# Side-chain swaps in a minibinder against an XRE family transcriptional regulator

The target was an XRE family transcriptional regulator from Hyphomicrobiales.

Target sequence: MEARKLVGWNVRRLRVAEPYTIEELAEKAGVDGSFLARLERGQVNVGVVILDRLRRALGVRLTELFVEPAPGEKPPRPLPPGRRPRQSKSARR

Starting binder: SLEGLSPEEREREEEREQREEEAEELFIRAFIALARGESRATVERILRRMAEIEPELADITVEDLVDPNIRAYLEERLRELRRRRRRQ

Co-folded model of the target and the binder:
Amino acid sequence: MEARKLVGWNVRRLRVAEPYTIEELAEKAGVDGSFLARLERGQVNVGVVILDRLRRALGVRLTELFVEPAPGEKPPRPLPPGRRPRQSKSARR
Amino acid sequence: SLEGLSPEEREREEEREQREEEAEELFIRAFIALARGESRATVERILRRMAEIEPELADITVEDLVDPNIRAYLEERLRELRRRRRRQ
């Protein structure tokens, strides 16, 4: 996996695990939401300052952004923009 | 975004950008020094200078720079940065 795709995969994984929406993580890390979405898709290579902002917002060490997925592990599904993960399935109507 | 900022706020944002650029250069220098086989103490000194400029980076260590995936990422970034400079 290309290295920037690995970062994107881990940022998304950790964000969903918190959980944070894209907007919540972007605000906490001081980055733009559409930029974060591109980063999660592996479309940008960012420097140490942005990586540090992201890992601090996620509460992890820098190396956690670079963990390789287990064989067969799927990327997490993206959270919907602008809201927290649903805690109840019955909220769908 | 610099839109709607006062002159003082705009100057602070520009100074922050300068510090971030300097910190990024030091991080890359630390990586290059490690790749050249320079001592751990030398690499640590560079990282410490980086942390003086950007204190939020103070918990980045030599151990981060030896991680194979971080190294691969930084090699990719170096190629990108060198490509940008040649176009300029």
């Amino acid at each position: 996996m290309e290295a920037r795709k690995l970062v994107g995969w881990n940022v998304r994984r950790l964000r969903v695990a918190e959980p944070y929406t894209i907007e919540e993580l972007a605000e906490k890390a001081g980055v733009d939401g559409s930029f974060l979405a591109r980063l999660e898709r592996g479309q940008v290579n960012v420097g140490v300052v942005i990586l540090d902002r992201l890992r601090r917002a996620l509460g992890v060490r820098l190396t956690e952004l670079f963990v390789e997925p287990a064989p067969g592990e799927k990327p997490p599904r993206p959270l919907p923009p602008g809201r927290r993960p649903r805690q109840s399935k019955s909220a769908r109507r | 975004s610099l839109e709607g900022l006062s002159p003082e706020e705009r100057e602070r944002e520009e100074e922050r950008e300068q510090r971030e650029e300097e910190a990024e250069e030091l991080f890359i220098r630390a990586f290059i020094a490690l790749a050249r086989g320079e001592s751990r103490a030398t690499v640590e000194r560079i990282l410490r200078r980086m942390a003086e400029i950007e204190p939020e980076l103070a918990d980045i260590t030599v151990e981060d720079l030896v991680d194979p995936n971080i190294r691969a990422y930084l090699e990719e970034r170096l190629r990108e940065l060198r490509r940008r400079r040649r176009r300029q």

Nothing was measured in the laboratory; all structures and effects on binding were model predictions.

## N69G

Within the binder, N69G was predicted to decrease affinity relative to the reference, meaning the best design so far, here the starting one. N69, in helix 4, had rested against target L6, F66 and E68 and hydrogen-bonded to the F66 backbone. Glycine, lacking a side chain, only grazed F66. Binder E80 gained a hydrogen bond to target N45, while binder D64 left target L62.

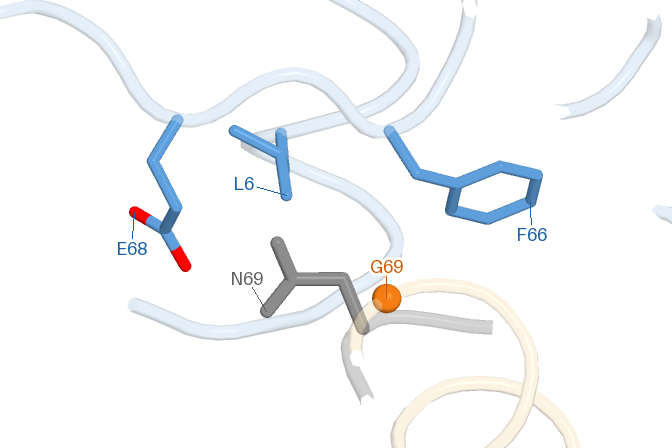
N69G beside target L6, F66 and E68, with the old side chain gray, the new one orange and target residues blue. In every panel, a dashed line is a polar contact in that particular model; a bond that most other predictions lack is treated as absent in the text.

## N69D

N69D was likely very detrimental to binding. Aspartate still touched target L6 but, without an amide to donate a hydrogen bond, lost the link to the target F66 backbone. It also placed a negative charge near target E68, which may explain why it fared worse than glycine.

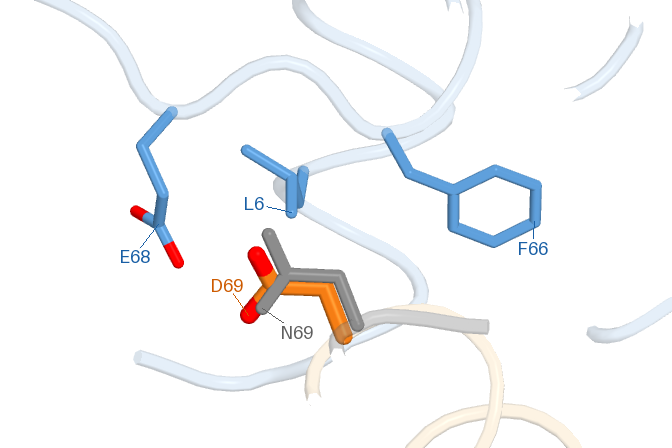
N69D beside target L6, F66 and E68.

## E24Q

E24Q gave a binder expected to be much looser than the reference. Glutamine at this helix 1 position kept the contact with target G47 and the hydrogen bond to the target V48 backbone, but no longer packed against V48. Binder E54 reached target V49, whereas binder Y73 lost target R4 and V7, and binder D64 lost target L62. These scattered shifts did not clearly explain so large a penalty in this background.

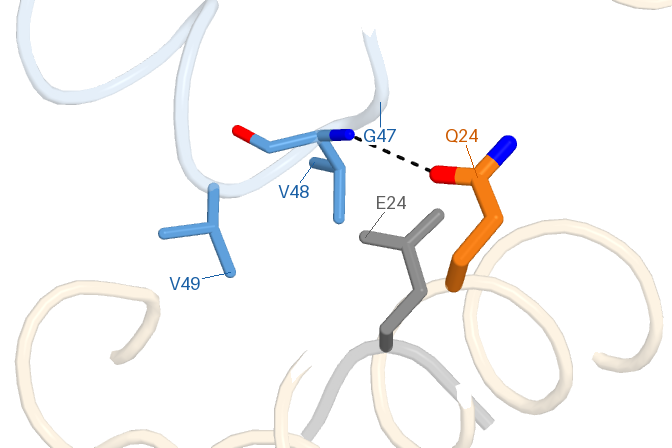
E24Q beside target G47, V48 and V49.

## E20Y

The E20Y swap lowered predicted affinity. E20, in helix 1, had lain against target V49 and formed a salt bridge with target R53. Tyrosine touched both and hydrogen-bonded to R53, but a neutral ring apparently could not replace the charge pairing.

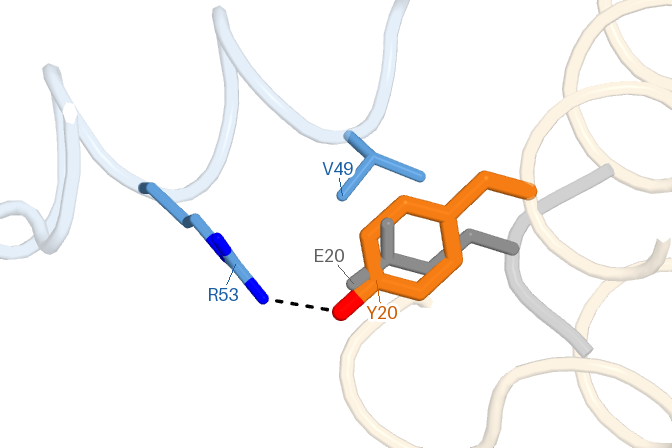
E20Y beside target V49 and R53.

## F27Y

Relative to the reference, F27Y was likely highly unfavorable for binding. Either ring at this helix 1 position leaned on target V48, but binder D64 lost target L62 and binder R77 lost a hydrogen bond to target N45. The added hydroxyl may have been poorly accommodated at a nonpolar contact.

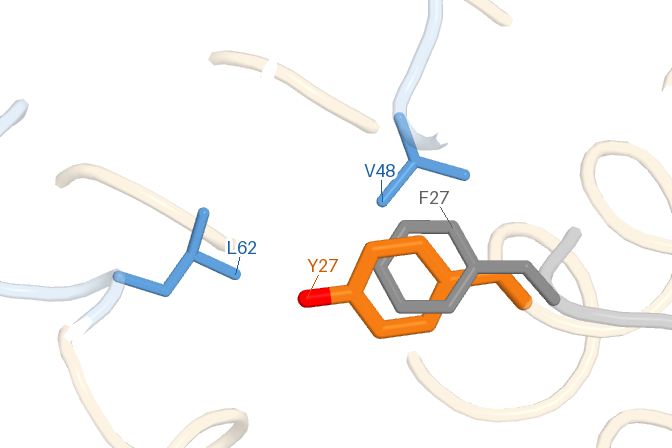
F27Y beside target V48 and L62.

## R77H

The R77H variant was predicted to bind on a par with the reference, which was retained. R77, in helix 4, had stretched along target N45, V46 and G47, hydrogen-bonding to both the side chain and backbone of N45. Histidine gave up G47 and the backbone bond but kept the remainder, which seemed sufficient.

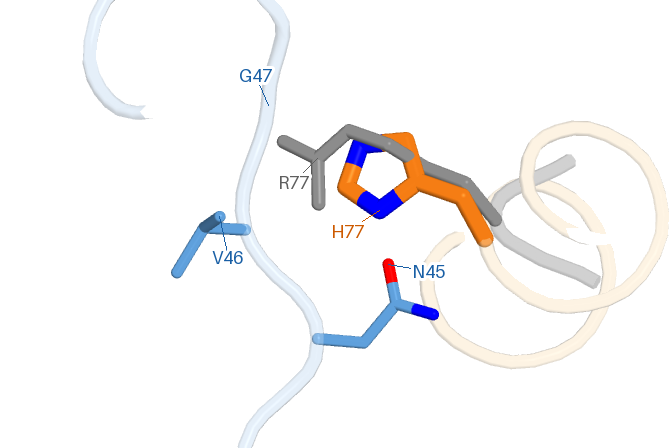
R77H beside target N45, V46 and G47.

## R16H + R77K

Together, R16H + R77K decreased computed affinity. Histidine in helix 1 removed a positive charge from near target R53, in principle a relief. Lysine, however, scarcely reached target N45 and V46, and binder E76 lost its salt bridge to target R4. Those losses offered a plausible cause, although neither swap was tested alone.

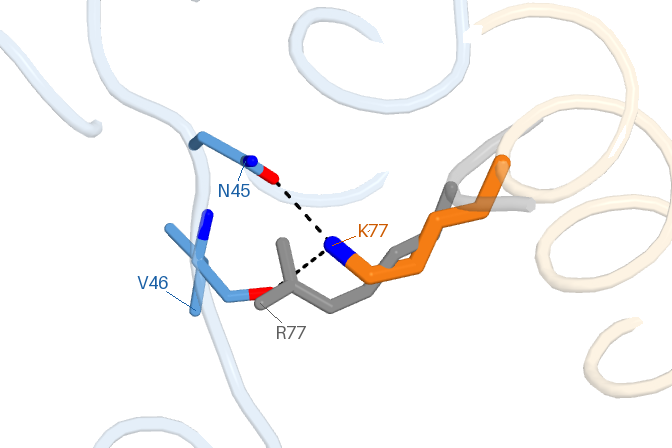
R77K beside target N45 and V46, with the old binder superimposed on the new pose.

## I60M + D64E

I60M + D64E was likely detrimental to binding. Loop residue I60 had only brushed target V48, whereas methionine settled against target D52 and L62. In helix 3, the longer glutamate made only glancing contact with target L62, which D64 had packed against, and with T63. Binder Y73 also lost target R4. The two swaps' contributions could not be separated.

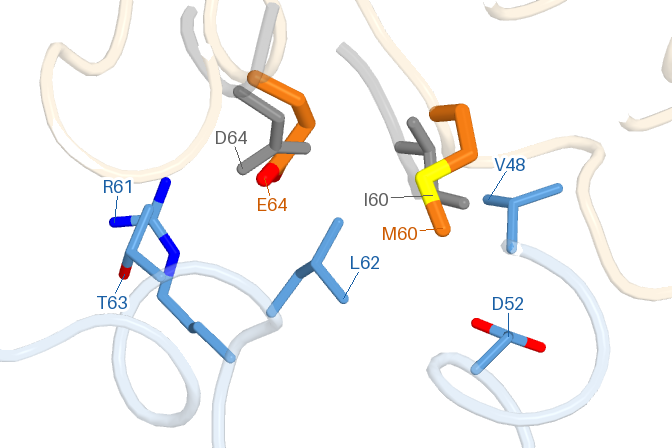
I60M + D64E beside target V48, D52, R61, L62 and T63.

## V66L

V66L yielded a binder expected to be tighter, and it became the reference. Neither valine nor leucine at this helix 3 position touched the target consistently, so contacts did not explain the gain. Leucine suits helices better than valine and may have steadied the binder's own fold.

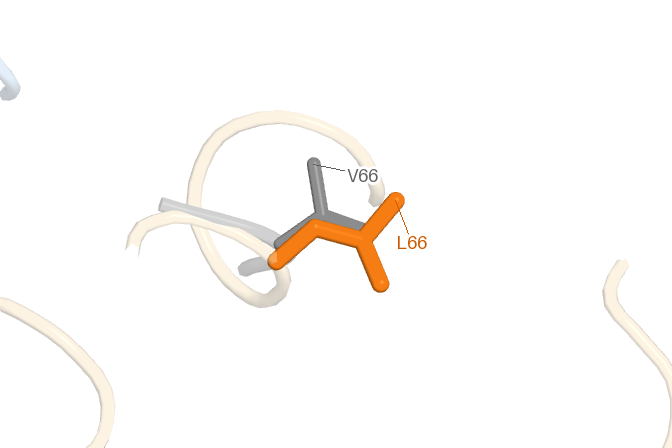
V66L, with no target residue near enough to be drawn.

## L57M + E76R

The L57M + E76R change sharply reduced predicted affinity. Methionine in the loop kept leucine's contacts with target V48 and D52 and added V49. In helix 4, arginine replaced the salt bridge to target R4 with a hydrogen bond to the target M1 backbone. Binder R77 gained a bond to the target V46 backbone, but binder E24 lost its hold on target V49. Charge reversal near R4 was a plausible, though not isolated, cause.

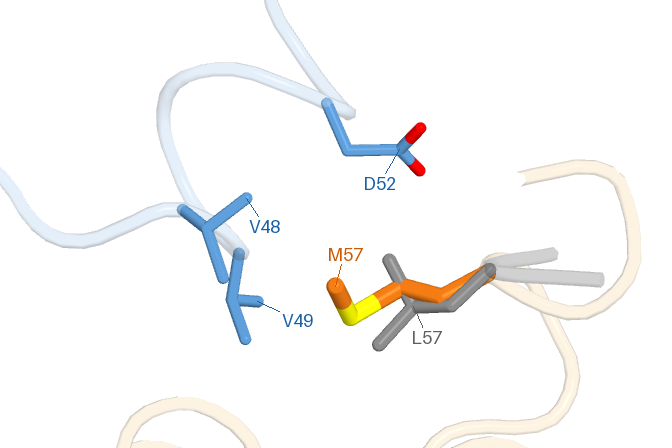
L57M beside target V48, V49 and D52.

## F27I + Y73N

F27I + Y73N was likely severely detrimental to binding, and no reliable pose emerged. F27 had covered target V48, while Y73, in helix 4, had touched target A3, R4, V7, N45, V46, L51 and F66 and hydrogen-bonded to the V46 backbone. A small amide could hardly fill that largely nonpolar site, but both rings were removed at once, so neither could be blamed alone.

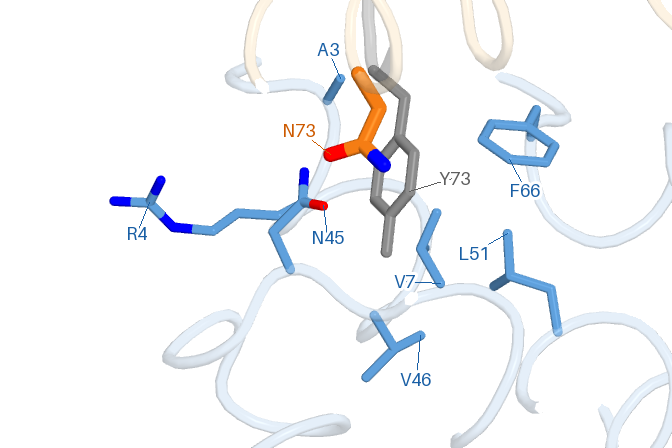
Y73N beside target A3, R4, V7, N45, V46, L51 and F66, with the variant superimposed on the earlier pose.

## A23W

The A23W variant was modelled as far looser than the reference. Alanine in helix 1 had made no lasting target contact; tryptophan pressed against target V48, V49 and D52. Binder E54 and E56 gained salt bridges to target R56, but binder E24 lost target G47 and its bond to the target V49 backbone. The bulky ring probably displaced its neighbor from that segment.

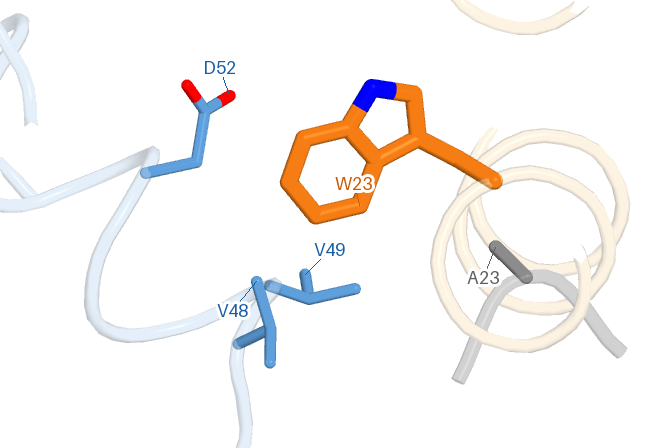
A23W beside target V48, V49 and D52.

## N69G on the V66L background

Introduced alongside L66, N69G again decreased predicted affinity. Packing on target L6 and F66 and the bond to the F66 backbone gave way to a faint touch, and binder D64 left target L62. Asparagine seemed useful while the binder retained E24.

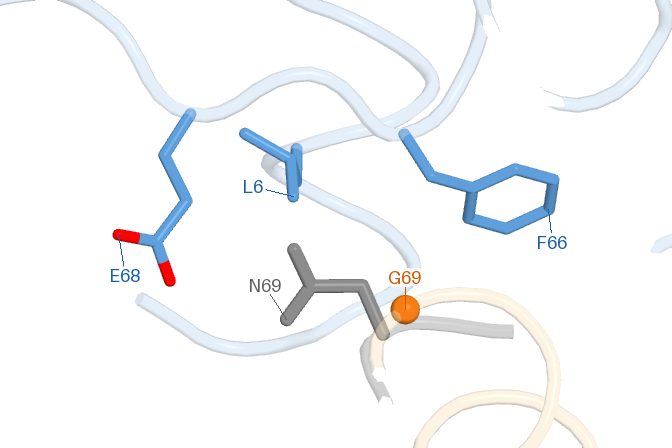
N69G beside target L6, F66 and E68.

## D64S

D64S was likely unfavorable for binding relative to the reference. The shorter serine did not maintain aspartate's contact with target L62. Binder I70 also lost L62, binder L57 lost target V48, and binder D59 lost a salt bridge to target R56. This spread suggested that D64 helped position the surrounding segment.

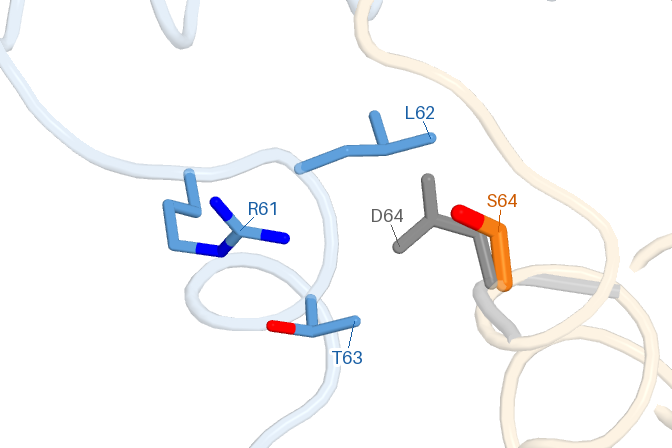
D64S beside target R61, L62 and T63.

## E20F + D67L

E20F + D67L produced a binder expected to be much weaker. Phenylalanine lay against target V49 and R53 but forfeited the salt bridge, as tyrosine had. Leucine in the loop packed on target T63, which D67 had only skimmed in this reference. Binder E24 lost packing on target V49, and binder D64 and I70 left target L62. The missing charge pair probably contributed, though the share of D67L was unknown.

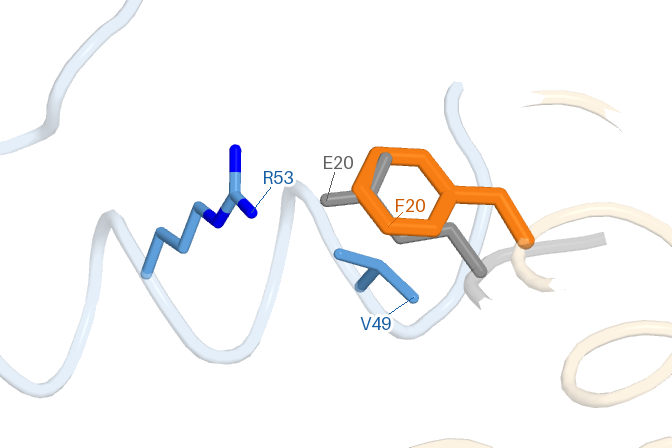
E20F beside target V49 and R53.

## E24N + N69G

Within the binder, E24N + N69G increased predicted affinity, and both swaps entered the reference. Asparagine kept target G47 and the hydrogen bonds to the target V48 and V49 backbone, while no longer packing against those valines. Glycine again gave up the contacts of N69. Since N69G alone had been unfavorable on the same background, the gain presumably came from E24N or from the combination. A neutral amide may have suited this uncharged segment, but the contacts themselves showed no improvement.

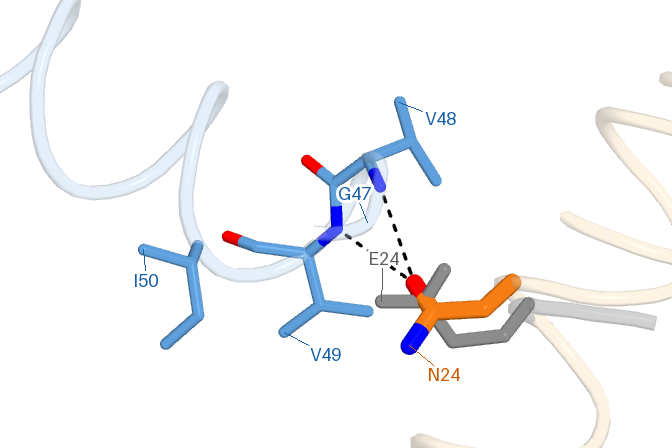
E24N beside target G47, V48, V49 and I50.

## D67P

D67P was likely strongly detrimental to binding. Proline preserved the contact with target T63, and binder D64 and E80 gained contacts with target T63 and N45, respectively. However, binder I70 lost target L62 and T63, and binder N24 lost its bond to the target V49 backbone. The rigid proline may have distorted the loop leading into helix 4.

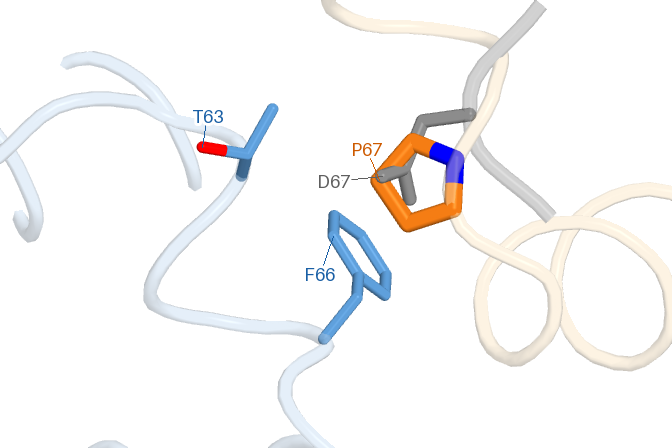
D67P beside target T63 and F66.

## N24Q

N24Q gave a binder expected to be tighter than the reference, and was kept. Glutamine retained target G47 and the bond to the target V48 backbone, but not the bond to V49. Binder E54 and L57 now packed on V49 and binder E80 hydrogen-bonded to target N45, while binder Y73 lost target R4, V7 and N45. Glutamine had fared badly in the starting design despite the same direct contacts, so its value apparently depended on L66, G69 or both.

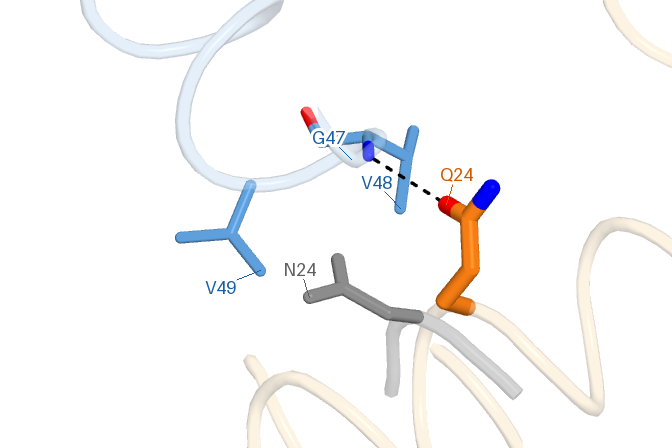
N24Q beside target G47, V48 and V49.

## The resulting design and the target's preferences

The best design carried E24Q + V66L + N69G. It was predicted to bind far better than the starting binder, with a confidently modelled interface.

Final binder: SLEGLSPEEREREEEREQREEEAQELFIRAFIALARGESRATVERILRRMAEIEPELADITVEDLLDPGIRAYLEERLRELRRRRRRQ

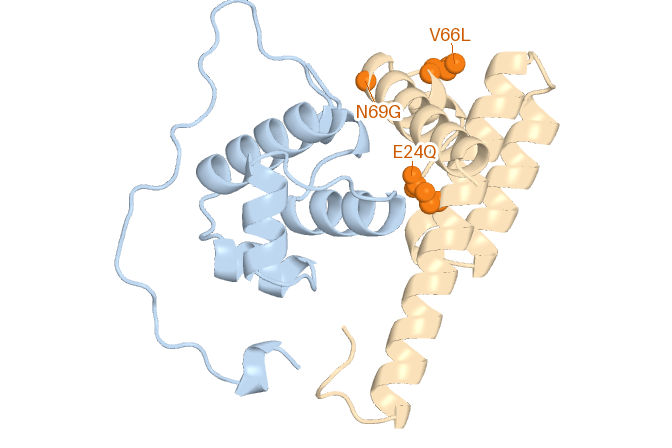
The final complex, with the target pale blue, the binder pale orange and side chains differing from the start as orange spheres.

The predictions favored a nonpolar core: binder F27 and L57 against target V48, I70 against target L62, T63 and F66, and Y73 against target A3, L51 and F66. Around it, they favored an acid at binder position 20 to pair with target R53, and arginine or histidine at 77 to reach target N45. Binder D59 complemented target R55 and R56, and keeping D64 and E76 appeared prudent. Position 24 was best served by a neutral amide bonding to the target V48 backbone, but only in designs that also carried L66 and G69. Leucine at 66 helped without touching the target.

The predictions disfavored aromatic replacements for binder E20, tryptophan at 23, tyrosine at 27, serine at 64, proline at 67, an acid at 69 near target E68, and removal of both rings at 27 and 73. Added contacts did not reliably improve predicted binding, and a swap rejected in one background could be favored in another.